Antibody substitutions against a hemerythrin domain protein

The surface this antibody covers is mostly helical, with a glutamate-rich stretch beside a patch of leucine, alanine, tyrosine and histidine. It belongs to a hemerythrin HHE cation binding domain-containing protein from Eubacteriales. All structures and binding outcomes here are computed, not measured.

Target sequence: METMEMIHKEHRNIEAVLRVLKKEIVSLAIDQRVDKVMWAMSLAFIKDSVIDFHHLREREYFREYKLISLYESSSEMLHTITEYHELVKFQYNKLVECWNLYQEGQTLARFNVMEEGEKLIHLLGASMLLEEKLFNLTTHECIVK

Starting antibody Fv: VH: QVQLQESGPGLVKPSETLSLTCTVSGFPVSRLAIHWVRQAPGKGLEWLGVIENSDYKYYNTPFTSRLTISVDTSKNQFSLKLSSVTAADTAVYYCARLGVSRGNHWGQGTLVTVSS VL: EIVLTQSPDFQSVTPKEKVTITCRASQSVYIDLHWYQQKPDQSPKLLIKHAFTLMSGIPSRFSGSGSGTDFTLTINSLEAEDAATYYCQQSLSDPKTFGQGTKLEIK

A model of the two together, with the target as the first chain:
């Protein structure tokens, strides 16, 4: 499955960017240190490569399998994945808002950046975990299941 | 709208087998994942296991040797059997859909008392 | 198995006060953590899904927060009808698990 292999590689890339973002959030919150290039690159990647590309491709891929799924647990996972993708957009916007306030001089906004950033990172991690579980179900003949 | 209703004997003697049914209305059982959860008097919720689409089953570790969960699609029912019961198995037993996106539905629960 | 530990086990609360209940997971459940309310002689009722999303029909005085291993359920202004036992539940993996419960009573 070429599309599935590409999605797995994209998850590894997303994980790498999330590790960078988490490091930048901690540096900001604790040391008030900012790498503006790393912030710009991380935020652009999440917007352009994850929200506006990876998530759209995943939903398109899963839509084809939704019609042949006989398991409520698979339908529940797909519905949850769709909800996570919407929540990611919401949390991304909240993070950008807090980040802009910090850059405009509101130094206490760094704690909001940490809070909203941690929510976004955990949400993306949860989404990828469920997405990979669903991928395994769609490509595997499961006698137990 | 999916509705779930547990039924069973109410009283079971020690060492015997507890047998319960979960009758489903409003949706075919072949399309459902049904969980069994129990609650001893005054205690918390304890997850027992799940069956989905007649063939996927998972039993919580303490019950793997005593618990059987099954489905009868012709009667639109799920069943639970728990063998070799003791007083510790006295509880209210629930069948439930535990989805949070597509459906969260619980039966009313049925009390099973294990006593001589 | 993912163990969920709630705190406190019991709380007696004056109406209109803020109530906070915590749930700690033995490993990360990301946001696959849900909150249930159970009143005496009733089945559990789902209040909050995915750590912080209120179910339809649930009053806005209820809120949830947290991710990973530490979660909080908050009732900002307790009402008499909120006297119940509250459970957290994780849906990340089988076996599904519940916290031991937190019983709230009204003073």
């Amino acid at each position: 499955m070429e599309t599935m292999e590409m999605i797995h590689k994209e998850h590894r890339n997303i994980e790498a960017v999330l590790r960078v973002l988490k490091k930048e959030i901690v540096s900001l919150a604790i040391d008030q240190r900012v790498d503006k290039v790393m912030w710009a690159m991380s935020l652009a990647f999440i917007k352009d490569s994850v929200i506006d590309f990876h998530h759209l491709r995943e939903r398109e891929y899963f839509r084809e399998y939704k019609l042949i799924s006989l398991y409520e647990s698979s339908s529940e996972m797909l519905h949850t994945i769709t909800e996570y993708h919407e929540l990611v957009k919401f949390q991304y916007n909240k993070l950008v808002e807090c980040w802009n306030l910090y850059q405009e001089g509101q130094t206490l906004a760094r704690f909001n950046v940490m809070e909203e950033g941690e929510k976004l990172i955990h949400l993306l991690g949860a989404s990828m975990l469920l997405e990979e579980k669903l991928f395994n179900l769609t490509t595997h003949e499961c006698i137990v299941k | 709208q999916v509705q779930l209703q547990e039924s069973g004997p109410g009283l079971v003697k020690p060492s015997e087998t507890l047998s319960l049914t979960c009758t489903v209305s409003g949706f075919p059982v072949s399309r459902l994942a049904i969980h069994w959860v129990r609650q001893a008097p005054g205690k918390g919720l304890e997850w027992l296991g799940v069956i989905e689409n007649s063939d996927y089953k998972y039993y919580n570790t303490p019950f793997t040797s005593r618990l059987t969960i099954s489905v009868d699609t012709s009667k639109n029912q799920f069943s639970l059997k728990l063998s070799s019961v003791t007083a510790a198995d006295t509880a209210v037993y629930y069948c439930a859909r535990l989805g949070v996106s597509r459906g969260n539905h619980w039966g009313q629960g049925t009390l099973v008392t294990v006593s001589s | 198995e993912i163990v969920l530990t709630q705190s406190p086990d019991f709380q007696s609360v004056t109406p209109k006060e803020k109530v906070t209940i915590t749930c700690r997971a033995s490993q990360s459940v990301y946001i696959d953590l849900h909150w249930y309310q159970q009143k005496p002689d009733q089945s559990p009722k789902l209040l909050i899904k995915h750590a912080f999303t209120l179910m339809s029909g649930i009053p806005s005085r209820f809120s949830g927060s947290g991710s990973g291993t530490d979660f909080t359920l908050t009732i900002n202004s307790l009402e008499a009808e909120d006297a119940a036992t509250y459970y957290c539940q994780q849906s990340l993996s089988d076996p599904k698990t519940f916290g031991q419960g937190t019983k709230l009573e009204i003073k």

Antibody residues are marked VH or VL and numbered sequentially along each chain. Each trial modifies the running best, initially the starting design, and is compared with it.

Trial 1. What does VH Tyr56→Asn, in CDR-H2, do?

Prediction: It scores far above the starting design and becomes the running best. The tyrosine rests against target Val144, whereas the asparagine has no lasting partner. Elsewhere, VH Arg102 gains a hydrogen bond to target His79 and VL Tyr30 meets target His122, while the VL Leu92 backbone loses its bond to target Lys133. The local contacts do not explain so large a gain.

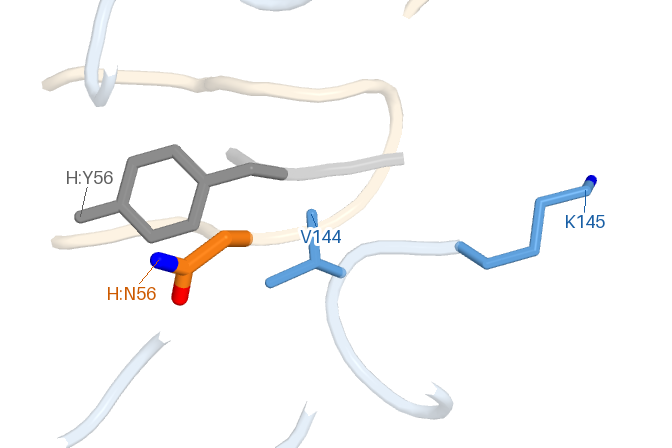
VH Tyr56→Asn near target Val144 and Lys145, with the old side chain gray, the new one orange and target residues blue. Dashes in these pictures mark polar contacts in a single prediction; the text goes by what most predictions agree on, which may be fewer bonds.

Trial 2. How do VH Arg31→Lys, Tyr58→Glu and Gly99→Arg, one in each VH loop, fare together?

Prediction: They come out ahead, and all are carried forward. In CDR-H3, VH Arg99 lies against target Glu72, plausibly helping by bringing positive charge to an acidic surface. VH Arg102 also gains a salt bridge to target Glu76. VH Lys31 gives up the arginine's contacts with target Leu70 and Tyr71, and VH position 58 has no steady partner either way. No single substitution can take the credit.

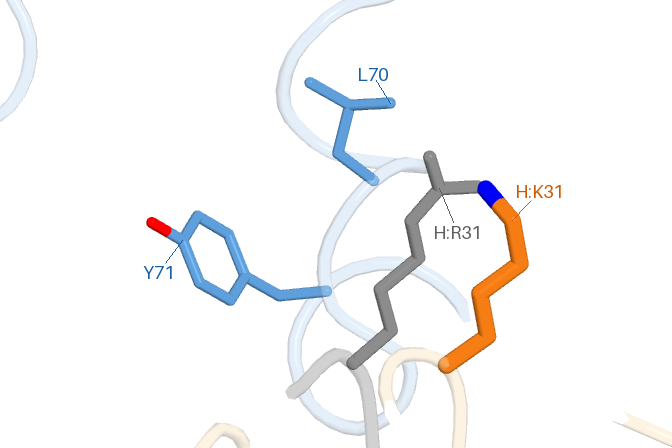
VH Arg31→Lys beside target Leu70 and Tyr71.

Trial 3. What follows from VH Arg102→Thr in CDR-H3?

Prediction: It is expected to reduce affinity and is dropped. The arginine hydrogen-bonds to target Ser75 and His79 and pairs with target Glu76. Threonine, short and neutral, keeps none of this. New salt bridges from VH Arg99 to target Glu72 and Glu76 apparently fail to compensate.

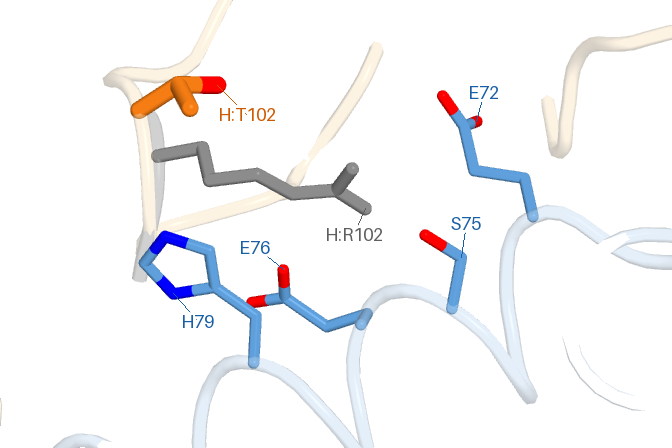
VH Arg102→Thr with target Glu72, Ser75, Glu76 and His79.

Trial 4. What about VH Leu32→Phe in CDR-H1, with VH Arg97→His and Arg99→His in CDR-H3?

Prediction: The variant scores far below the running best and is discarded. Both arginines contact target Glu72 beforehand, VH Arg97 through a salt bridge. Shorter, mostly uncharged histidines probably suit that carboxylate poorly, but the variant cannot be placed reliably on the target, so its contacts are unknown.

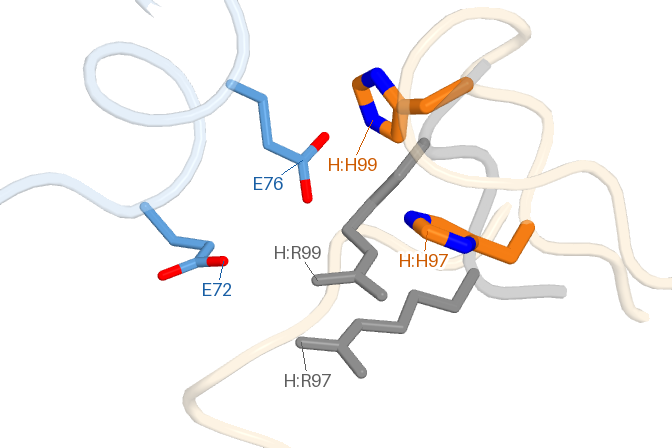
VH Arg97→His and Arg99→His with target Glu72 and Glu76.

Trial 5. How does VL His50→Ile, in CDR-L2, compare?

Prediction: It scores about level and is not adopted. Histidine leans on target Tyr84, and isoleucine extends that contact to target Glu83 and Leu87. The broader packing may be offset by two lost hydrogen bonds, from VH Ser101 to target Glu76 and from VH Arg102 to target His79.

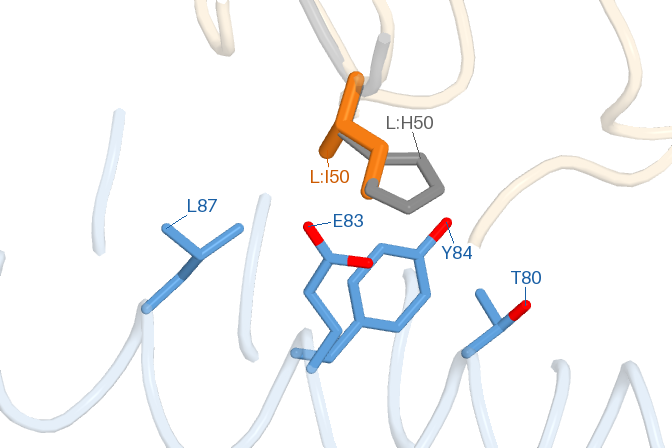
VL His50→Ile among target Thr80, Glu83, Tyr84 and Leu87.

Trial 6. What happens with VH Arg102→Lys?

Prediction: It is far inferior by the score, so arginine stays. Lysine retains the positive charge but has no stable hold on target Ser75, Glu76 or His79. Taken with the threonine result, this suggests that the site needs arginine's flat guanidinium group, which can bond to several partners at once.

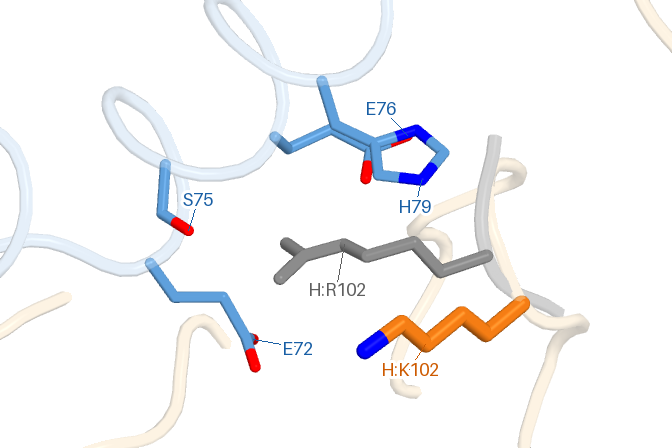
VH Arg102→Lys with target Glu72, Ser75, Glu76 and His79.

Trial 7. Where do VH Leu32→Arg, VL Tyr30→Leu in CDR-L1 and VL Leu92→Gln in CDR-L3 leave the design?

Prediction: Modelled binding is essentially unchanged, and the running best stands. VH Arg32 settles against target Glu72, which leucine only grazes. VL Leu30 keeps the tyrosine's packing on target His122, Gly125 and Ala126 but loses Leu129, suggesting that another bulky hydrophobic group can serve. Either residue at VL position 92 just brushes target Leu129.

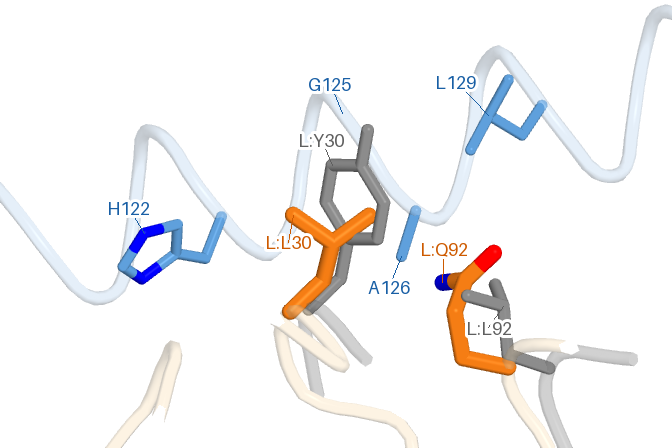
VL Tyr30→Leu and Leu92→Gln with target His122, Gly125, Ala126 and Leu129.

Trial 8. What is the effect of VH Asn56→Tyr with VL Tyr30→Glu and Asp32→Ala in CDR-L1?

Prediction: The set is predicted to diminish binding and is rejected. VL Glu30 hydrogen-bonds to target His122 and touches Ala126, but covers less of that helix than tyrosine. VL Ala32 cannot make the aspartate's hydrogen bond to target Tyr84. VH Tyr56 finds no steady partner and undoes the first trial's substitution, so any of the three may contribute.

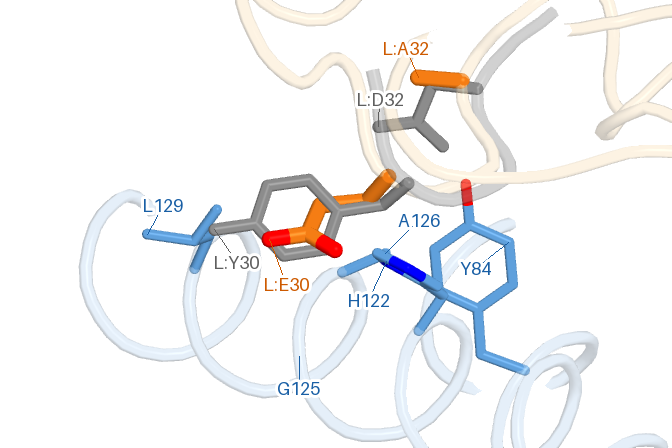
VL Tyr30→Glu and Asp32→Ala with target Tyr84, His122, Ala126 and Leu129.

Trial 9. How do VH Leu32→Val and Ala33→Val in CDR-H1 perform with VH Glu52→Asp in CDR-H2?

Prediction: They come out behind and are not kept. VH Glu52 hydrogen-bonds to the backbone of target Glu72 and Ser73 and to the Ser73 side chain. Aspartate, one carbon shorter, loses these bonds, which is the likeliest cause. VH Val33 keeps a backbone bond to target Glu72 and adds contact with Ser73, while VH position 32 remains peripheral.

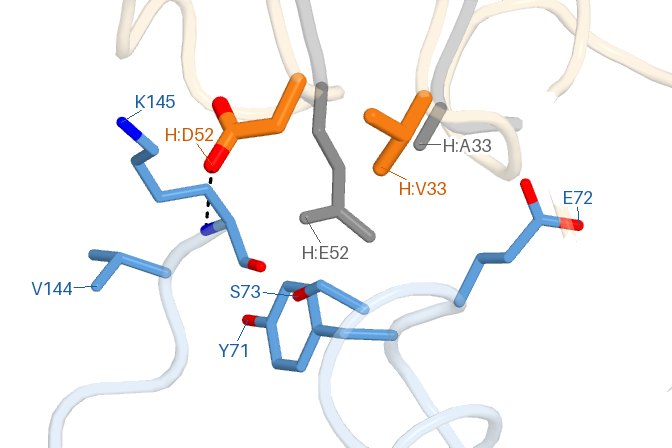
VH Glu52→Asp and Ala33→Val with target Tyr71, Glu72 and Ser73.

Trial 10. What does VL Tyr30→Ser do alone?

Prediction: It scores below the running best, so tyrosine remains. The ring spans target His122, Gly125, Ala126 and Leu129, while serine reaches only Ala126. The target's small glycine and alanine probably leave a shallow hollow that a large side chain fills better.

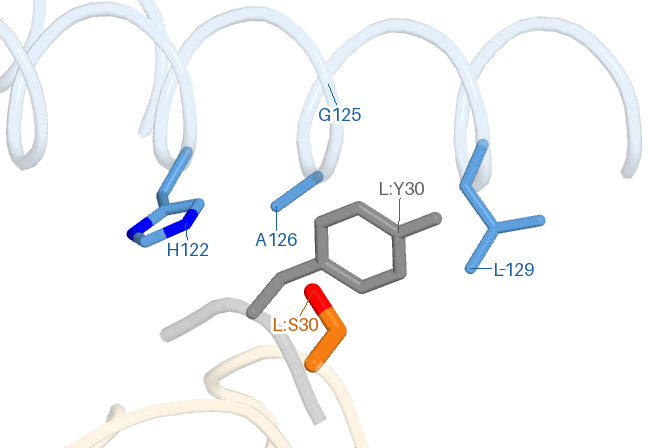
VL Tyr30→Ser facing target His122, Gly125, Ala126 and Leu129.

Trial 11. What results from VH Asn56→Tyr, VH Glu58→Tyr and VL Tyr30→Lys?

Prediction: The combination is inferior by the score and is set aside. VL Lys30 trades the ring's broad packing for a glancing contact with target Leu129. The antibody shifts, and VH Arg102 loses its hydrogen bond to target His79. Neither restored VH tyrosine makes much contact, though their effects cannot be separated from the lysine's.

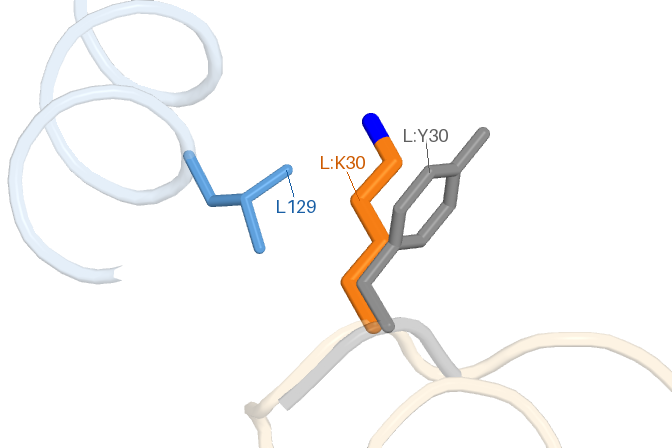
VL Tyr30→Lys near target Leu129, with the old binder laid onto the new pose.

Trial 12. How do VH Ala33→Met, VL Asp32→Met and, in CDR-L2, VL Thr53→Val fare?

Prediction: They are expected to enhance affinity and enter the running best. VH Met33 preserves the backbone bond to target Glu72 and adds packing on Ser73. VL Met32 exchanges a hydrogen bond to target Tyr84 for nonpolar contact with Ala126 and Leu130. VL Val53 sits against target Leu87, which threonine scarcely reaches. Better hydrophobic coverage is a plausible explanation, although no substitution is tested alone.

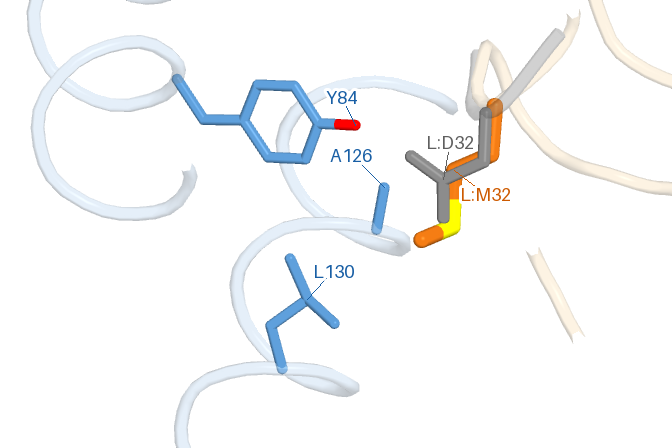
VL Asp32→Met with target Tyr84, Ala126 and Leu130.

Trial 13. What comes of VH Lys31→Arg, VH Ser101→Asp in CDR-H3 and VL Leu92→Ile?

Prediction: They roughly tie with the running best and are not retained. VH Ser101 hydrogen-bonds to target Thr80 and Glu83. Aspartate bonds to target His79 instead and puts negative charge near Glu76, so gains and costs may cancel. VH position 31 still only skims target Glu72, and VL Ile92 keeps the leucine's contacts with target Leu129 and Lys133.

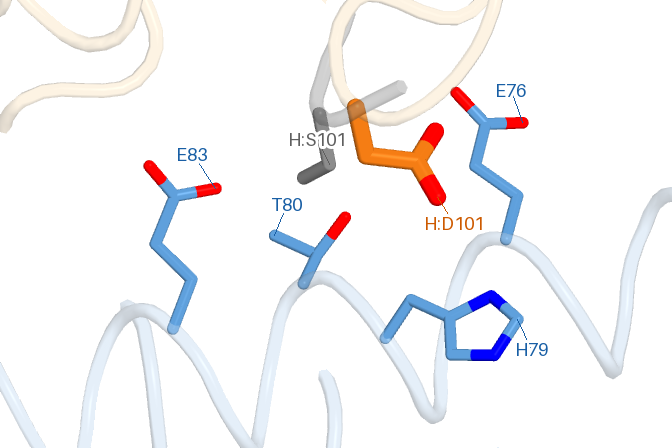
VH Ser101→Asp among target Glu76, His79, Thr80 and Glu83.

Trial 14. How does the design respond to VH Arg97→Tyr, VL Tyr30→Asp and VL His50→Lys?

Prediction: It comes out far behind, and the substitutions are dropped. They replace the arginine paired with target Glu72, the ring covering target His122, Gly125 and Ala126, and the histidine now hydrogen-bonded to target Glu83 and Tyr84. Disturbing all three sites probably costs too much, but no dependable model of the complex emerges to show which matters most.

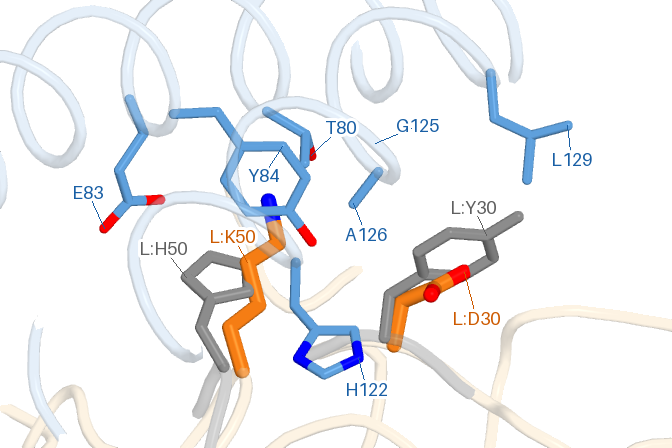
VL His50→Lys and Tyr30→Asp near target Glu83, Tyr84, His122 and Ala126, with the variant laid onto the earlier design's pose.

The overall best is the design from trial 12, which scores far above the start and has a confidently predicted interface. It carries VH Arg31→Lys, Ala33→Met, Tyr56→Asn, Tyr58→Glu and Gly99→Arg, with VL Asp32→Met and Thr53→Val.

Final antibody Fv: VH: QVQLQESGPGLVKPSETLSLTCTVSGFPVSKLMIHWVRQAPGKGLEWLGVIENSDNKEYNTPFTSRLTISVDTSKNQFSLKLSSVTAADTAVYYCARLRVSRGNHWGQGTLVTVSS VL: EIVLTQSPDFQSVTPKEKVTITCRASQSVYIMLHWYQQKPDQSPKLLIKHAFVLMSGIPSRFSGSGSGTDFTLTINSLEAEDAATYYCQQSLSDPKTFGQGTKLEIK

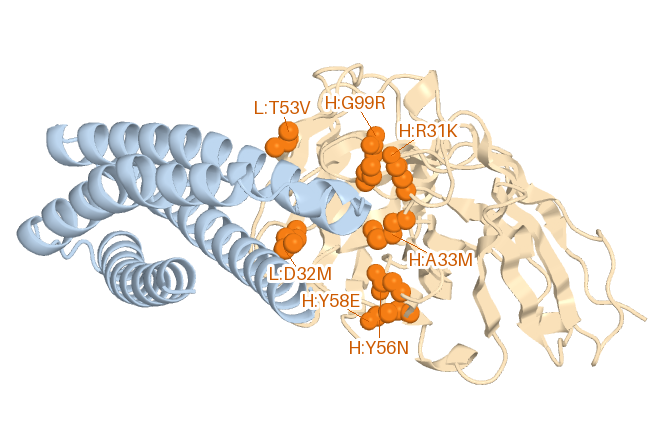
The whole final complex, with the target pale blue, the binder pale orange and side chains that differ from the start as orange spheres.

Along the target's acidic stretch, the predictions favor arginines facing Glu72 and Glu76, most clearly at VH 102 and, on evidence from combined substitutions, at VH 97 and 99. They also favor a glutamate at VH 52, long enough to reach the target backbone, and asparagine over tyrosine at VH 56. On the neighboring patch they favor a bulky residue such as tyrosine at VL 30, and nonpolar side chains at VL 32 and 53 in combination with VH Met33. They disfavor lysine or threonine at VH 102 and serine at VL 30. Less certainly, they argue against a charge at VL 30, a shorter acid at VH 52 and the loss of VH Arg97.